Interviewer: This site on the MbtH protein from Streptomycetaceae mixes greasy side chains with charged groups and exposed backbone. How does a nanobody cover the first without leaving the others short of hydrogen bonds?

The target is: MTVEDTRWSVVINDEEQYSIWAAGRDVPVGWRIVRVDGVDVEGSREDCLAHIERVWTDMRPKSLRDRLARRAEAEARQSAARPSAS

The starting nanobody is: QVQLVESGGGSVQAGGSLRLSCAASGSSISYYNFGWYRQAPGKQRELVAAIAFGGNTNYADFVKGRFTISRDNAKNTVYLQMNSLKPEDTAVYYCKATTLILDSSGGAYDYWGQGTQVTVSS

In silico complex, binder last:
Amino acid sequence: MTVEDTRWSVVINDEEQYSIWAAGRDVPVGWRIVRVDGVDVEGSREDCLAHIERVWTDMRPKSLRDRLARRAEAEARQSAARPSAS
Amino acid sequence: QVQLVESGGGSVQAGGSLRLSCAASGSSISYYNFGWYRQAPGKQRELVAAIAFGGNTNYADFVKGRFTISRDNAKNTVYLQMNSLKPEDTAVYYCKATTLILDSSGGAYDYWGQGTQVTVSS
Repeated sequence: MTVEDTRWSVVINDEEQYSIWAAGRDVPVGWRIVRVDGVDVEGSREDCLAHIERVWTDMRPKSLRDRLARRAEAEARQSAARPSAS
Repeated sequence: QVQLVESGGGSVQAGGSLRLSCAASGSSISYYNFGWYRQAPGKQRELVAAIAFGGNTNYADFVKGRFTISRDNAKNTVYLQMNSLKPEDTAVYYCKATTLILDSSGGAYDYWGQGTQVTVSS
């Protein structure tokens, strides 16, 4: 039986990576509080981790995902620009 | 705070299989994301597979269904099953753990193992 749990917030960075952060302190540079319908996602540590488990399904950093997408688009453009086979 | 030891590497013929293990100590892995990375001589370290604390997985495109990452929280261990190995899979394989709990400096802490060599002969 415990006296208190720290209240936590779910935070996200520009790479779309998630973490939890103790509530009541300024969020570190590069991170922001996750909101759903304008409401901060916060609660017990367990509740915050459960939210992350539900929503974070692609753990690759956004910058990597974007680079891969740009490469695939460039390759498709090159293929479309060549009218002859093989 | 968490220490990682990779094992299961070795030499194998092309088409063979190996199972890598990443045994963690010092903390439960329940609230860590894990990744397997590899580095061949003269190349940059690259992600092979990742597994979230809740079990969701992601793979690099070059894996093409040949590898499977898994975790066993009760044994505090993460695995990489590697099938249909090719000579280009030859590299040192590293386990990485990243905590979900953001520290005061704004960084999630990454912890690395020392690596295990995988050598695939043609």

Designer: Every structure and outcome here is computed, so each verdict on binding is a prediction, not a measurement. Numbering is sequential along each chain, not by antibody convention. Initially, the binder's Y31 and F53 rest on a helix around target L49, its A52 and N58 meet target loop residue M59, and its L100 and L102 pair backbones with target strand residue I20.

Interviewer: What do I51N in CDR2 and S104N in CDR3 do?

Designer: The mutant ranks far lower than the start. I51 only grazes target M59, and S104 target W21 and R25. Such light contacts don't explain why the mutant has no reliable pose.

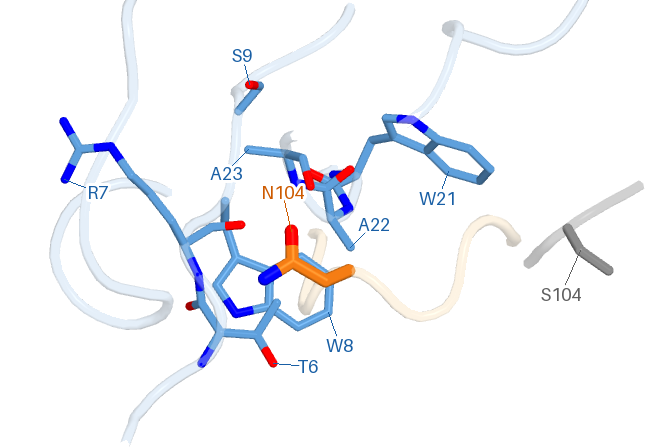
S104N is overlaid on the earlier pose near target W8 and W21, with the old side chain gray, the new orange and target residues blue. Throughout, dashed lines are the polar contacts of just the one model drawn; the description keeps to bonds found in a majority of the models.

Interviewer: And L100Y with G106M, both in CDR3?

Designer: They are predicted to be very damaging. L100 lies against target L49 and I52, while G106 has no steady partner. No convincing pose emerges, perhaps because of the added bulk.

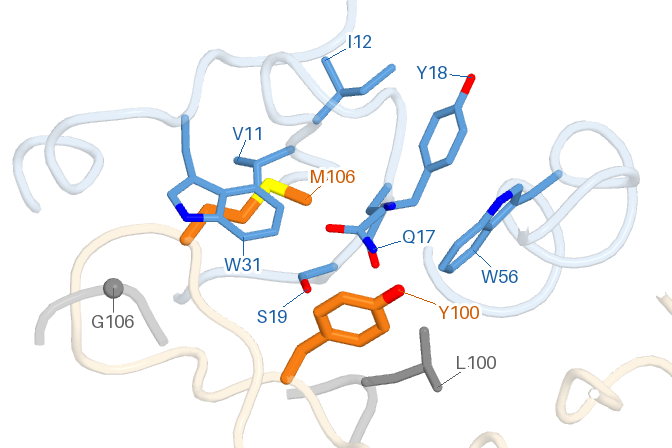
L100Y and G106M are overlaid on the earlier pose near target Y18, S19 and W31.

Interviewer: What about A52I and N58L in CDR2?

Designer: Predicted binding is far worse, and placement is uncertain. A52 touches target M59, and N58 hydrogen-bonds to the backbone of target T57 and M59. Leucine's side chain cannot make those bonds, and isoleucine may crowd the methionine.

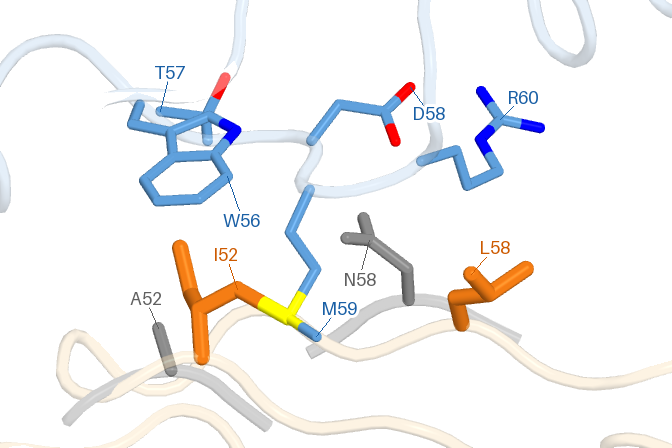
N58L and A52I appear with target T57, D58 and M59.

Interviewer: F53K with N56I, in the same loop?

Designer: It is far inferior by the score, with no dependable pose. F53 covers target L49, I52 and E53, and N56 brushes the adjoining loop. Lysine may suit that partly greasy patch poorly, despite the nearby acid.

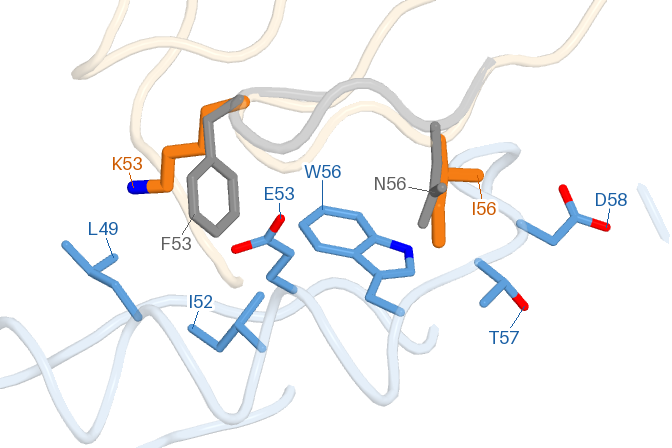
F53K and N56I are overlaid on the earlier pose near target L49, I52 and E53.

Interviewer: How about F53H with G55H?

Designer: This mutant ranks higher and becomes the current lead. H53 still touches target L49 and also hydrogen-bonds to its backbone, which a phenyl ring cannot do. H55 grazes target E53, where glycine had no steady contact. The pose shifts: binder Y31 reaches target R45, N56 bonds to target E53's backbone, and L100 leaves target I52. Neither mutation can take sole credit.

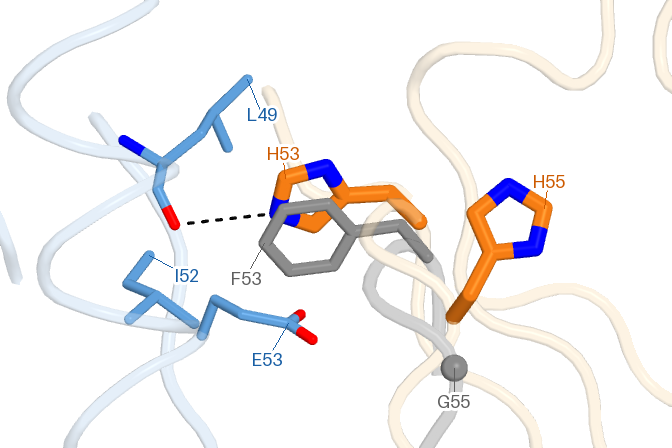
F53H and G55H appear with target L49, I52 and E53.

Interviewer: What happens with N56G in CDR2 and L102P in CDR3?

Designer: They are predicted to destabilize the complex greatly, leaving no credible pose. In the current lead, N56 hydrogen-bonds to target E53, and L102 nestles among target S19, W21, P28 and W31. Glycine removes a side chain, and proline, lacking an amide hydrogen, may break the pairing with target I20.

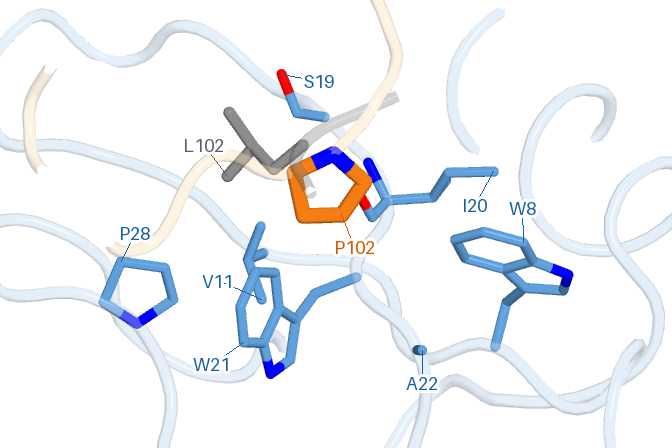
L102P is overlaid on the earlier pose near target I20, W21 and P28.

Interviewer: And L100V with S104R?

Designer: That ranks far lower and cannot be placed reliably. Valine may fall short of target L49, which leucine reaches. S104 now hydrogen-bonds to target R25, so arginine could bring like charges together.

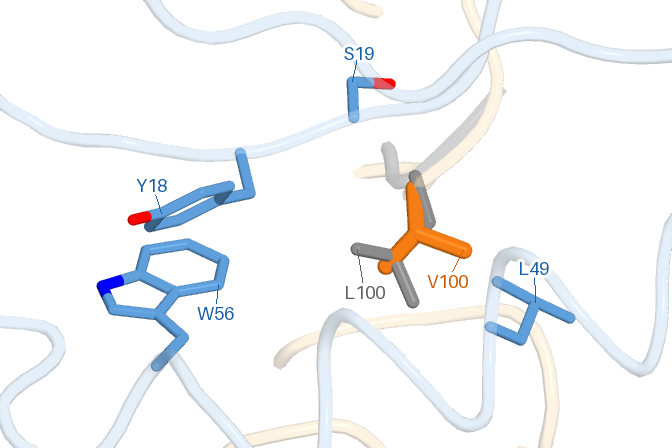
L100V appears with target Y18, S19 and L49.

Interviewer: A52V, together with T99H in CDR3?

Designer: The pair is predicted to be severely damaging, with no trustworthy pose. A52 sits against target M59, while T99 skims target S19. As with isoleucine, branching at binder position 52 may be awkward.

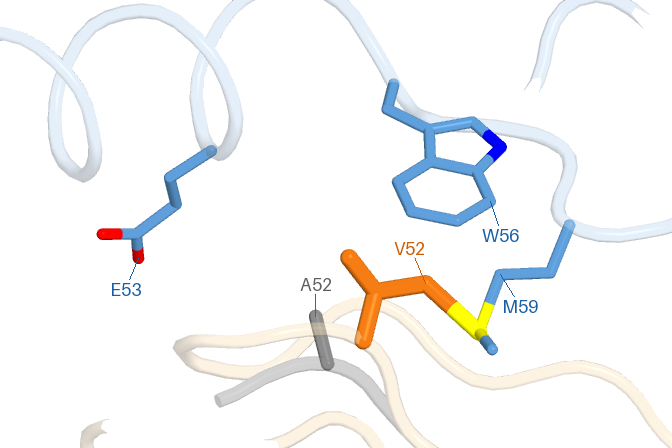
A52V appears with target E53, W56 and M59.

Interviewer: What if H53F accompanies L100V?

Designer: The mutant is predicted to bind far worse, and its pose is unresolved. Phenylalanine cannot keep histidine's bond to target L49, and valine shortens another side chain touching that residue. Either could matter.

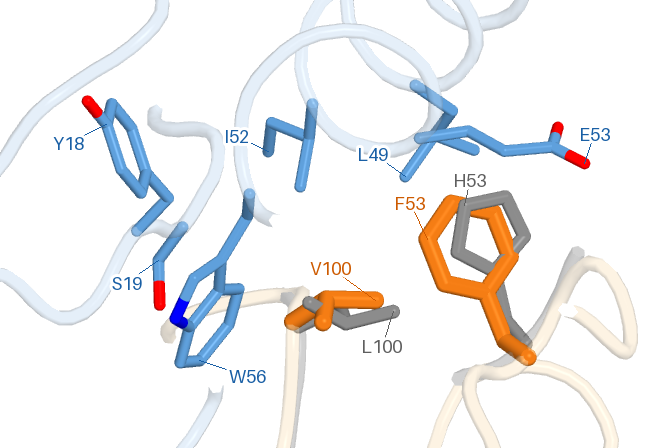
L100V and H53F appear with target L49, I52 and E53.

Interviewer: How do A50I and N56T in CDR2 fare?

Designer: They rank far lower. I50 keeps alanine's contact with target M59 and adds target T57, and T56 retains some bonds to target E53. But the pose shifts, and binder H53 and N58 lose their bonds to the backbone of target L49 and T57, respectively. Those losses probably outweigh the extra packing.

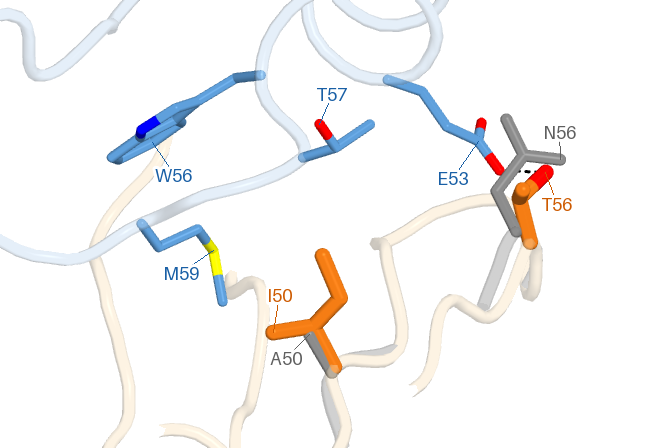
N56T and A50I appear near target E53, T57 and M59, with the old binder overlaid on the new pose.

Interviewer: And A50M, with D103Y in CDR3?

Designer: This is superior by the score, so both carry forward. M50 keeps the contact with target M59 and extends to target R60, while position 103 only grazes target W21 before and after. Methionine's flexible reach is a plausible reason, though removing aspartate's charge could contribute.

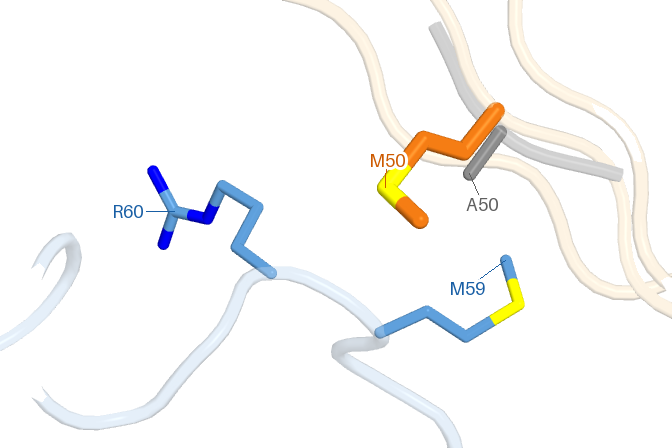
A50M appears with target M59 and R60.

Interviewer: What of L102Y and A108G in CDR3?

Designer: The mutant ranks far lower than the current lead. Y102 keeps leucine's partners, position 108 still has no steady contact, and binder L100 even gains a bond to target S19. The contacts don't explain this result.

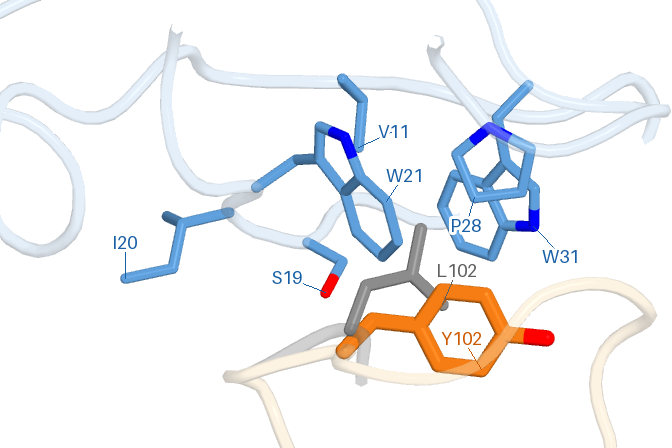
L102Y appears with target W21, P28 and W31.

Interviewer: M50A with L102F?

Designer: Strong destabilization is predicted, without a clear pose. Alanine presumably gives up target R60, and a rigid ring may fit less well than leucine beside target W21 and W31.

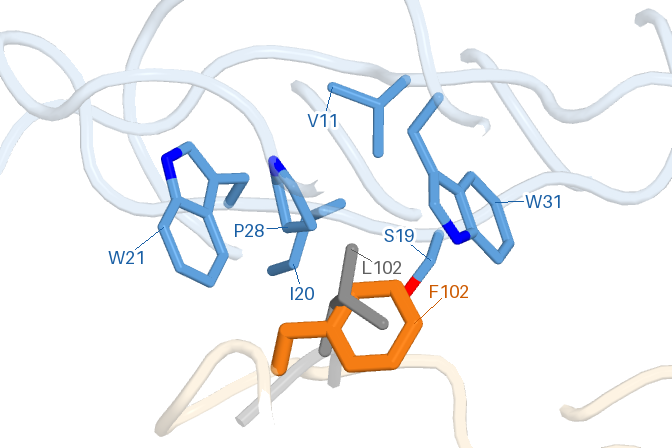
L102F appears with target S19, W21 and W31.

Interviewer: And M50A with H53F?

Designer: It is far inferior by the score, and placement is again doubtful. The side chains that reach target R60 and bond to target L49 are both gone. A50 and F53 do dock in the starting design, so their effect seems to depend on context.

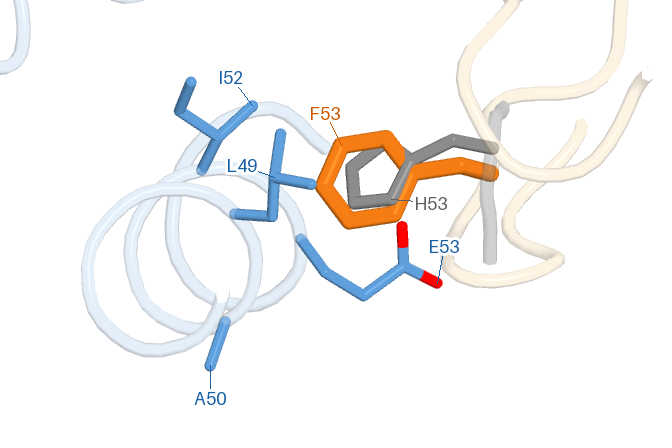
H53F is overlaid on the earlier pose near target L49, I52 and E53.

Interviewer: What about N33M in CDR1 with A52S?

Designer: They are predicted to be advantageous and join the current lead. N33 merely brushes target W56 and M59, whereas M33 settles against both. S52 keeps alanine's contact with target M59 and adds a hydrogen bond to target E53. Both changes appear to match the local chemistry, but their effects aren't separated.

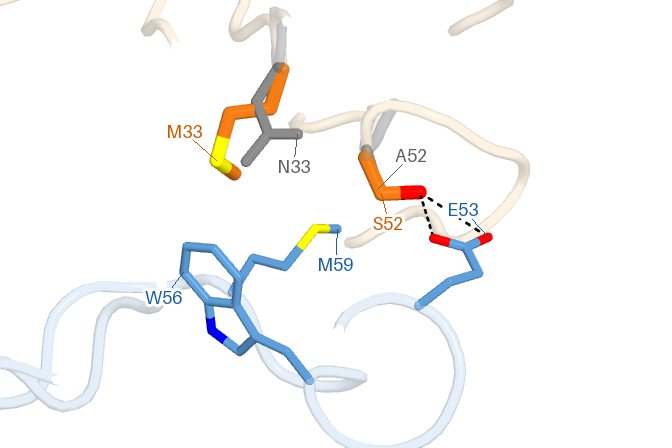
A52S and N33M appear with target E53, W56 and M59.

Interviewer: And M50A with L100V?

Designer: Binding is predicted to be far worse, with no reliable pose. M50 lies against target M59 and R60, and L100 against target L49, so shortening both may loosen two patches at once.

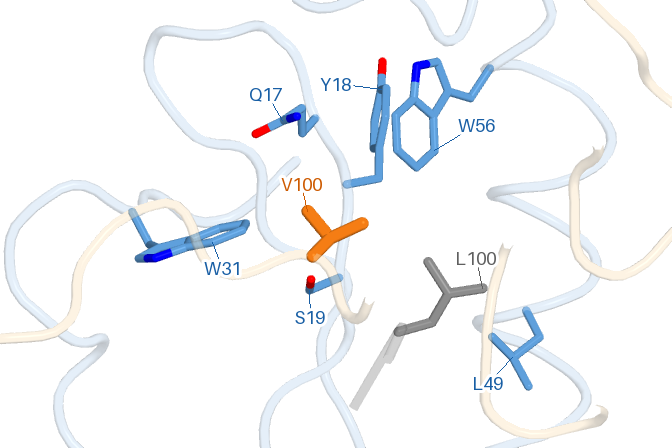
L100V is overlaid on the earlier pose near target Y18, S19 and L49.

Interviewer: Which design is best overall?

Designer: The one carrying N33M, A50M, A52S, F53H, G55H and D103Y. It ranks far higher than the start, with a confidently predicted interface.

Its sequence is: QVQLVESGGGSVQAGGSLRLSCAASGSSISYYMFGWYRQAPGKQRELVAMISHGHNTNYADFVKGRFTISRDNAKNTVYLQMNSLKPEDTAVYYCKATTLILYSSGGAYDYWGQGTQVTVSS

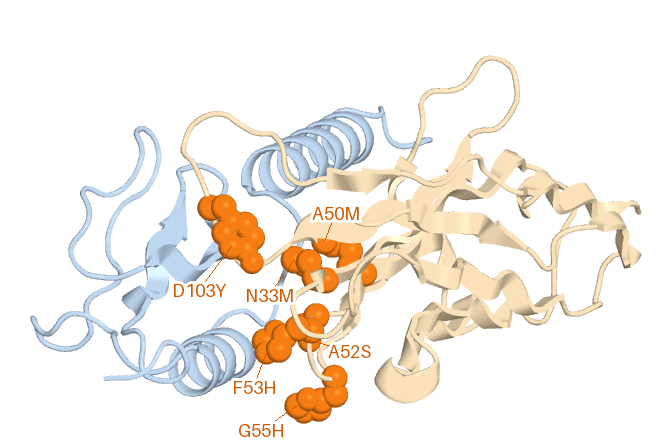
The final complex shows the target in pale blue and the binder in pale orange, with side chains changed from the start as orange spheres.

Interviewer: So what does this target want from a binder?

Designer: The predictions favor leucines at binder positions 100 and 102, pairing backbones with target I20, and I101 against target W8. They favor flexible methionines at 33 and 50 around target W56, M59 and R60, with framework L47 covering target R60 and L64. Polar groups complete the fit: the binder's Y31 bonds to target R45, its S52, H55 and N56 to target E53, and its H53 and N58 to target backbone.

Because the mutations come in pairs, warnings about single positions are inferences. Still, the predictions disfavor branching at 52, valine or tyrosine at 100, proline or aromatics at 102, and giving up the hydrogen bonds at 53, 56 and 58.